# Mutating a nanobody against Doc toxin

The target is Death on curing protein (Doc toxin) from Emcibacter sp.

Target sequence: MRWNVNLTKNGKKTLSAQLSYIHEQNPNGARRVAMAVALNLQQLAAFPKIGKKGRVAGTRELVIPGTPFIAIYRIKGRRVDVLRVLHSRQKWPR

Starting nanobody, numbered sequentially along the chain: QVQLVQSGGGLVQAGGSLRLSCAASVRTFSLFLMGWYRQAPGKQRELVADIIFGGMPNYADSGKGRFTISRDNAKNTVYLQMNRLKPEDTAVYYCHAANLFNPGESAWGQGTQVTVSS

This is the structural model for those sequences.
Amino acid sequence: MRWNVNLTKNGKKTLSAQLSYIHEQNPNGARRVAMAVALNLQQLAAFPKIGKKGRVAGTRELVIPGTPFIAIYRIKGRRVDVLRVLHSRQKWPR
Amino acid sequence: QVQLVQSGGGLVQAGGSLRLSCAASVRTFSLFLMGWYRQAPGKQRELVADIIFGGMPNYADSGKGRFTISRDNAKNTVYLQMNRLKPEDTAVYYCHAANLFNPGESAWGQGTQVTVSS
Repeated sequence: MRWNVNLTKNGKKTLSAQLSYIHEQNPNGARRVAMAVALNLQQLAAFPKIGKKGRVAGTRELVIPGTPFIAIYRIKGRRVDVLRVLHSRQKWPR
Repeated sequence: QVQLVQSGGGLVQAGGSLRLSCAASVRTFSLFLMGWYRQAPGKQRELVADIIFGGMPNYADSGKGRFTISRDNAKNTVYLQMNRLKPEDTAVYYCHAANLFNPGESAWGQGTQVTVSS
């Protein structure tokens, strides 16, 4: 069984902001992080519950190995909506 | 169904410049990893440069400092600006698109010949 993984508008926005920040400091690092995020988010297509239950009810949180980032996502039927990609030091939900 | 249309190749003298273009027929262009590859006669196809959403370029050593990849998400187009061309840059150049979050959704462009004479 497969789920369709989708980045929401805010998922794209937060991921893009993280990658832009890293790119300014370490362009090759930004690419590595982008690939790590893509690989781990694709695993949600087969294993949507691998993230821990999130701080916000109805969400889950997936730590992206080898990066300081956490994907905040929600399972809706056959779709996985990635709501945000945040640095572990960023506030959430506040 | 991803369809890519390339333009901008040709014959140029060493030290010259060319700009390659690749237009994509996709709905969610920003999700695609867009890249340029090249294949010289008798060699395997090799990466030249790629770029992800957010404008994060990556360059192979062969063209670093001389080539610039860019993308215009409003026009669904990726570009390769090639400066200070050398005869060693002679190859067929291919555009590649891969949906970063659905890797089965990918395509290659038709290829464009770049010939650099000495």

All structures and binding outcomes here come from computation rather than measurement.

## S30->E and M56->I

With S30->E in CDR1 and M56->I in CDR2, predicted binding is stronger. S30 has no stable partner, whereas the negatively charged E30 forms a salt bridge with target K12. M56 lies against target L19, S20 and H23; the branched I56 rests on target H23, A30 and R31, adding a backbone hydrogen bond to R31. Binder I52 and F53 also gain contacts. Either mutation could be responsible, and both enter the new parent.

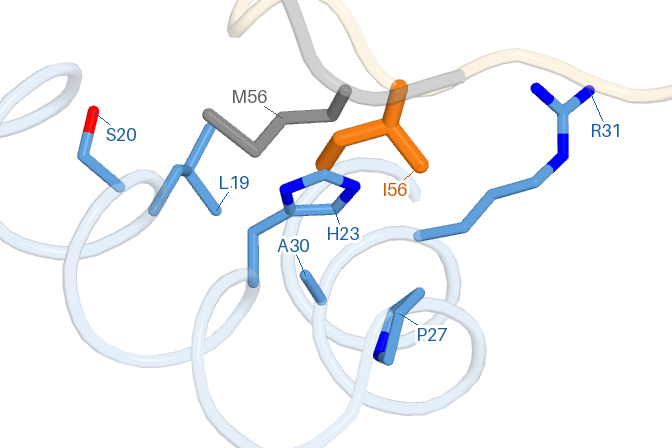
M56->I, with the old side chain gray, the new one orange, and target residues including L19, H23, A30 and R31 blue. Only one of the repeated predictions is pictured each time, with dashes for its possible hydrogen bonds; only those that persist from model to model count as bonds in the text.

## L31->A and D50->V

L31->A in CDR1 with D50->V in CDR2 gives a large predicted loss. In the parent, L31 touches target L7 and K12, and D50 pairs with target R31. The mutant cannot be placed reliably, perhaps because alanine shortens the hydrophobic contact and valine removes the charge. The parent stays.

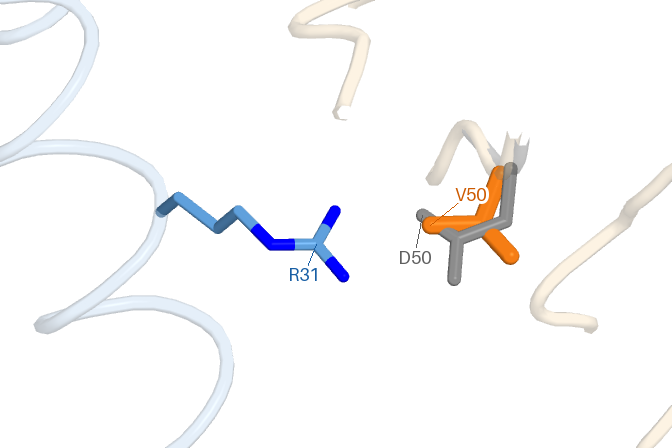
D50->V beside target R31, with the mutant overlaid on the parent's pose.

## I56->V and P103->N

The calculation strongly disfavors I56->V combined with P103->N in CDR3. Valine trims the side chain lying on target H23, A30 and R31, while asparagine replaces a rigid ring resting on target Q42. No dependable pose emerges to show which matters more.

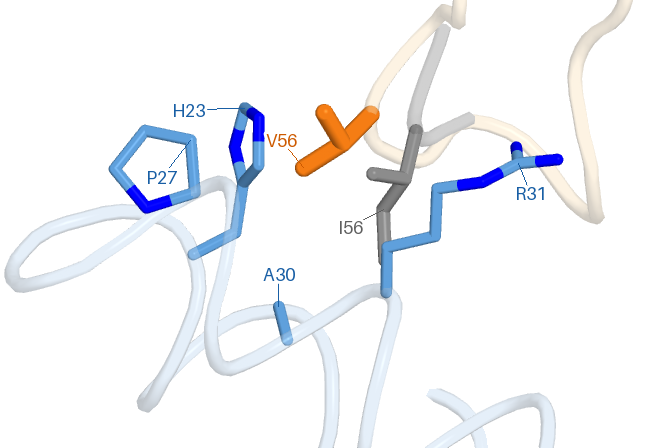
I56->V overlaid on the parent's pose, near target H23, P27, A30 and R31.

## I56->M and P57->S

Predicted binding is weaker with I56->M and P57->S in CDR2. Methionine returns to target L19, S20 and H23. P57 only grazes target R31, while S57 makes a backbone hydrogen bond to target H23. The pose shifts, and binder I52 loses target A34 and M35, so lost packing may outweigh the new bond.

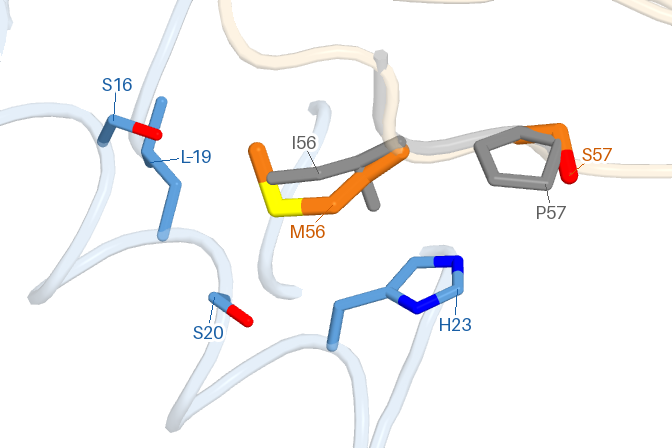
I56->M and P57->S near target S16, L19, S20 and H23, with the parent overlaid on the new pose.

## F53->S and L100->S

F53->S in CDR2 and L100->S in CDR3 are expected to reduce affinity sharply. The parent's F53 covers target L15, L19, A34 and A38, and its L100 covers target M35 and A38. Small polar serines probably suit this hydrophobic surface poorly, though the mutant's placement is too uncertain to tell.

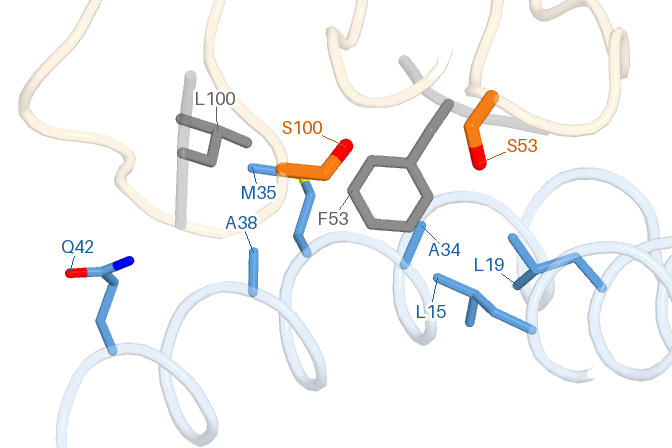
F53->S and L100->S with target L15, L19, A34, M35, A38 and Q42.

## E30->L and I56->V

For E30->L with I56->V, predicted binding is much weaker. Leucine cannot keep the salt bridge to target K12, and valine offers less surface to target H23, A30 and R31. Both are plausible causes, but there is no trustworthy pose to inspect.

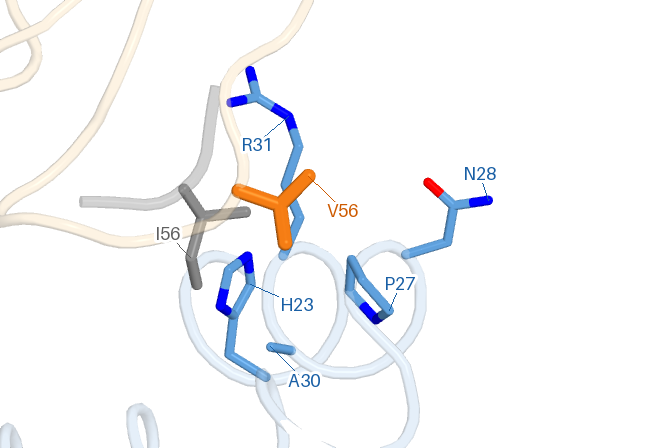
I56->V overlaid on the parent's pose, among target H23, P27, N28, A30 and R31.

## F53->M and G54->L

F53->M and G54->L in CDR2 bring a predicted gain. M53 keeps phenylalanine's contacts with target L15 and L19 but gives up A34 and A38. Where glycine has no lasting contact, L54 reaches target L19 and S20. This added packing may compensate, even though binder I52 also loses target A34 and M35. The mutant becomes the parent.

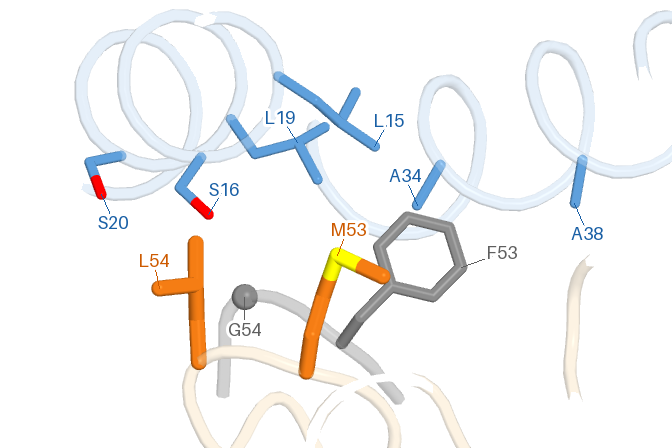
F53->M and G54->L with target L15, S16, L19, S20, A34 and A38.

## I56->L and L100->P

Predicted binding is greatly reduced by I56->L and L100->P. Leucine changes the branching of the side chain against target H23, A30 and R31. The parent's L100 touches target M35 and A38 and makes a backbone hydrogen bond to target Q42. Proline, which restricts the backbone and lacks an amide hydrogen, could disturb this arrangement, but the mutant's pose is unresolved.

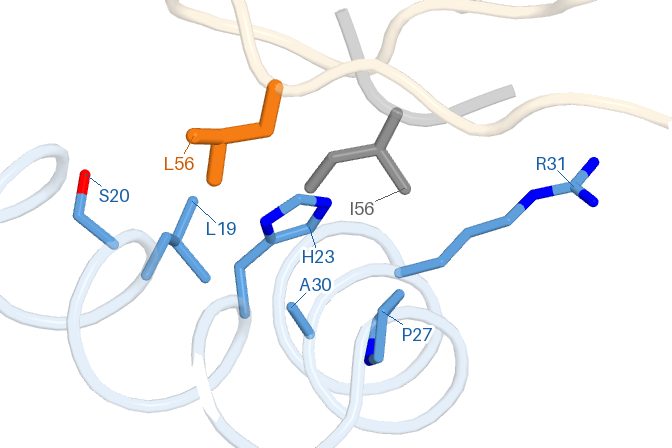
I56->L amid target L19, S20, H23, P27, A30 and R31.

## I52->L and I56->W

The CDR2 pair I52->L and I56->W is heavily disfavored by the calculation. Locally, contacts grow: L52 keeps target R31 and adds M35, while W56 adds target L19 and A34 and a hydrogen bond to H23. However, binder M53 loses target L15 and L19, and binder L100 loses target M35. The bulky ring may gain its contacts by displacing other parts of the nanobody.

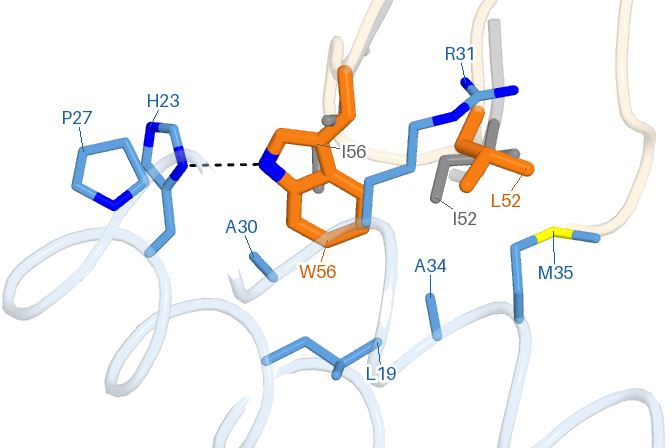
I52->L and I56->W with target residues including L19, H23, R31, A34 and M35.

## L54->S and P57->S

A large predicted loss follows L54->S and P57->S. S54 only brushes target L19 and S20, which leucine covers, and S57 loses proline's marginal contact with target R31. Binder L100 also leaves target M35 and A38, suggesting that packing suffers beyond the mutated loop.

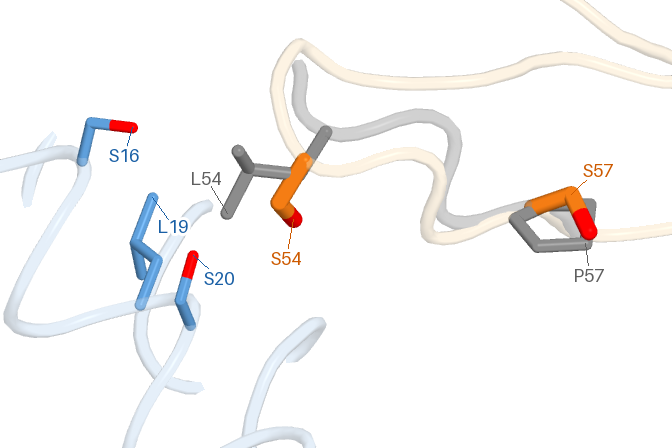
L54->S and P57->S with target S16, L19 and S20.

## I52->Q and L54->R

I52->Q and L54->R make predicted binding far weaker. Q52 still touches target R31, but R54 abandons target L19 and S20 without finding a stable partner, and the nanobody sits differently. A charged group may be a poor substitute for leucine here.

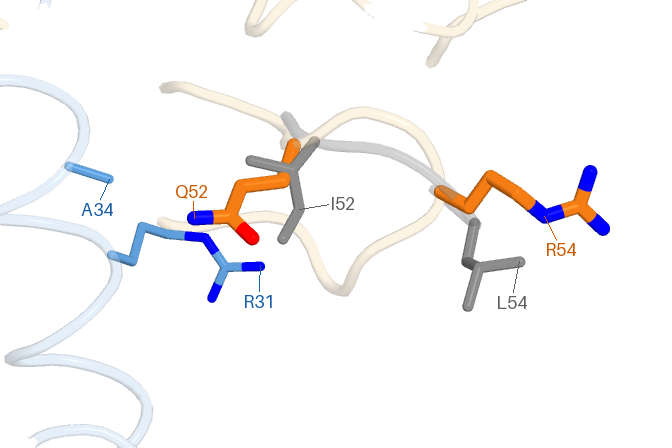
I52->Q and L54->R with target R31 and A34, the parent overlaid on the new pose.

## T28->D and S106->N

Predicted binding is improved by T28->D in CDR1 and S106->N in CDR3. T28 has no consistent contact, whereas D28 joins binder E30 in forming salt bridges to target K12. Position 106 has no steady partner before or after. The added charge pair is the likelier explanation, although it is not tested alone. Both mutations pass into the parent.

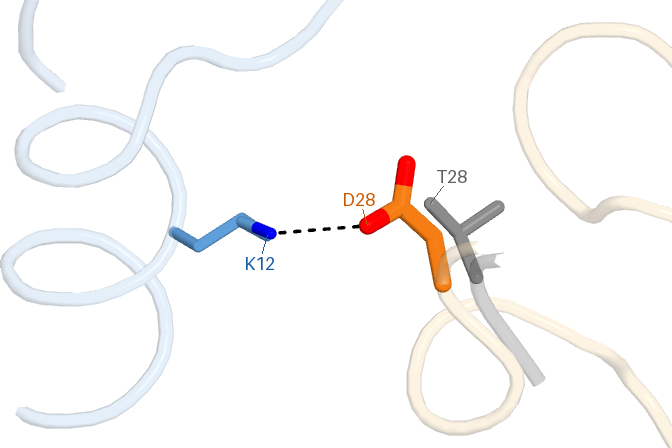
T28->D beside target K12.

## E30->Y and P57->I

Together, E30->Y and P57->I are expected to reduce affinity greatly. Tyrosine lies against target K12 but cannot replace the salt bridge, and I57, like proline, hardly reaches target R31. Binder L31 loses target L7 and K12, and binder N102 loses its hydrogen bond to the backbone of target V5. The acid may help hold this region in place.

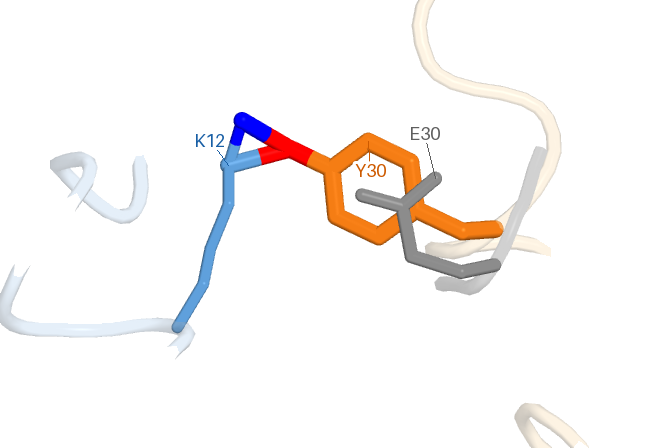
E30->Y beside target K12.

## L31->R and D50->E

The calculation strongly disfavors L31->R with D50->E. Arginine brings positive charge to where leucine meets target L7 and the already positive K12. Glutamate lengthens the acid paired with target R31. Repulsion and altered geometry are possible explanations, but the mutant has no reliable pose.

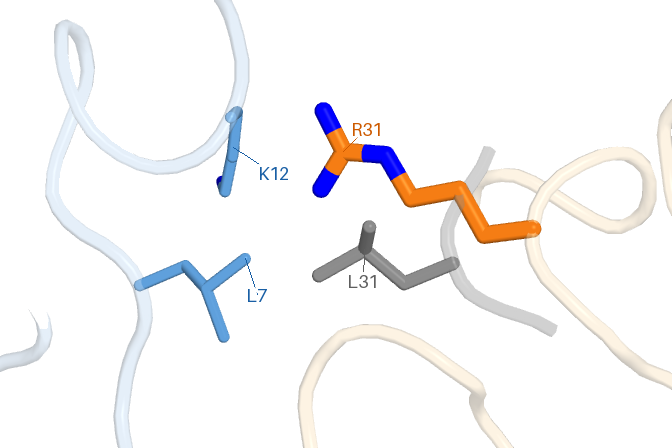
L31->R with target L7 and K12.

## D28->L and L54->V

With D28->L and L54->V, predicted binding is much reduced. L28 only skims target K12, forfeiting the salt bridge, and the shorter V54 scarcely reaches target L19 and S20. Binder L31 and M53 lose target L7 and L15, respectively. Both charge and reach may contribute.

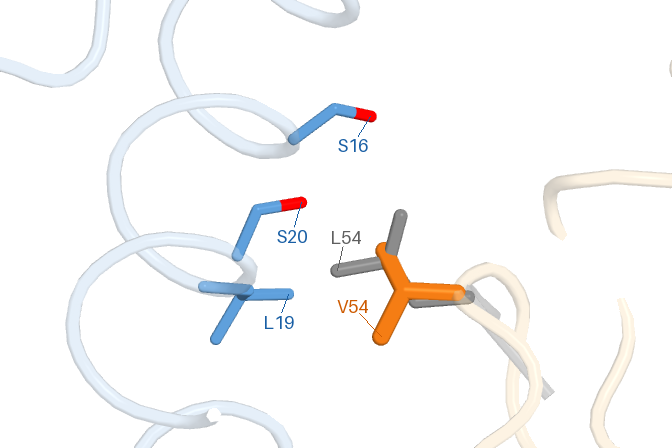
L54->V near target S16, L19 and S20.

## L54->K and I56->M

L54->K and I56->M produce a predicted loss. K54 trades packing against target L19 and S20 for a hydrogen bond to target S16. M56 retains isoleucine's contacts and adds target L19, while binder E30 loses its salt bridge to target K12. The new contacts apparently fail to repay those lost.

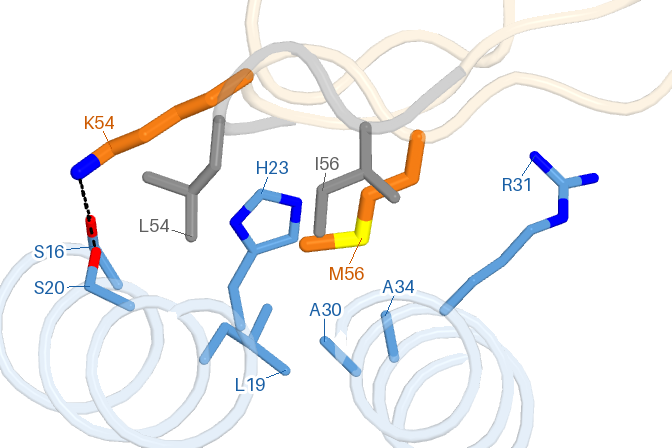
L54->K and I56->M with target residues including S16, L19, S20, H23 and R31.

## D50->E and N102->T

Predicted binding is far weaker when D50->E accompanies N102->T in CDR3. E50 preserves the salt bridge to target R31, but T102 loses asparagine's hydrogen bond to the backbone of target V5. Binder L31 also loses target L7, and binder I56 its backbone hydrogen bond to target R31. Keeping charge and polarity seems insufficient when geometry changes, and the parent is retained.

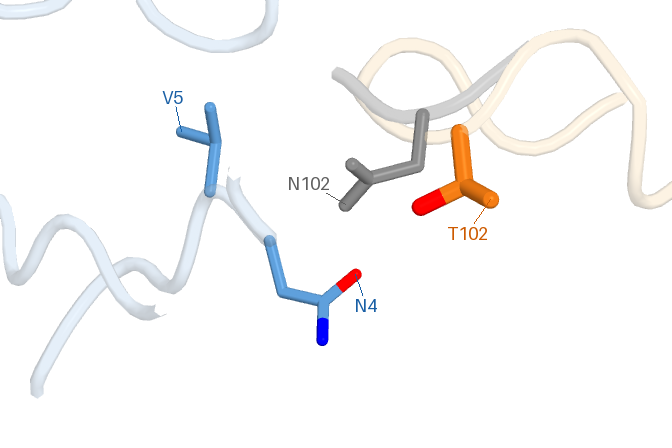
N102->T near target N4 and V5.

## What the predictions favor

The best design carries T28->D, S30->E, F53->M, G54->L, M56->I and S106->N, and its predicted binding is much stronger than the starting nanobody's, with a confidently modelled interface.

Final sequence: QVQLVQSGGGLVQAGGSLRLSCAASVRDFELFLMGWYRQAPGKQRELVADIIMLGIPNYADSGKGRFTISRDNAKNTVYLQMNRLKPEDTAVYYCHAANLFNPGENAWGQGTQVTVSS

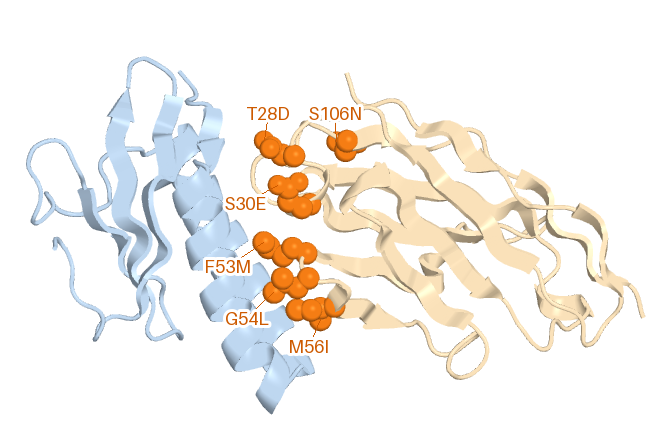
The whole final complex, with the target pale blue, the binder pale orange and side chains that differ from the start as orange spheres.

The predictions favor acids facing the target's positive charges: binder D28 and E30 at target K12, and binder D50 at target R31.

On the target's helices, they favor mostly medium-sized hydrophobic side chains: binder M53 and L54 around target L15, L19 and S20, binder I56 against target H23, A30 and R31, and binder L100 on target M35 and A38. Binder L31 meets target L7 and K12, while the aromatic F101, never mutated here, spans target L7, L15, V37, A38 and L41. Binder I52 and N58 flank target R31, binder P103 rests on target Q42, and binder N102 supplies a hydrogen bond to the backbone of target V5.

The calculation disfavors mutants that remove the acids, put small or charged residues at binder positions 31 and 54, place serines at 53 and 100, or reshape I56. Extra contacts at one position can accompany a predicted loss when others disappear. Because every mutant changes two residues, these preferences for individual positions remain inferences.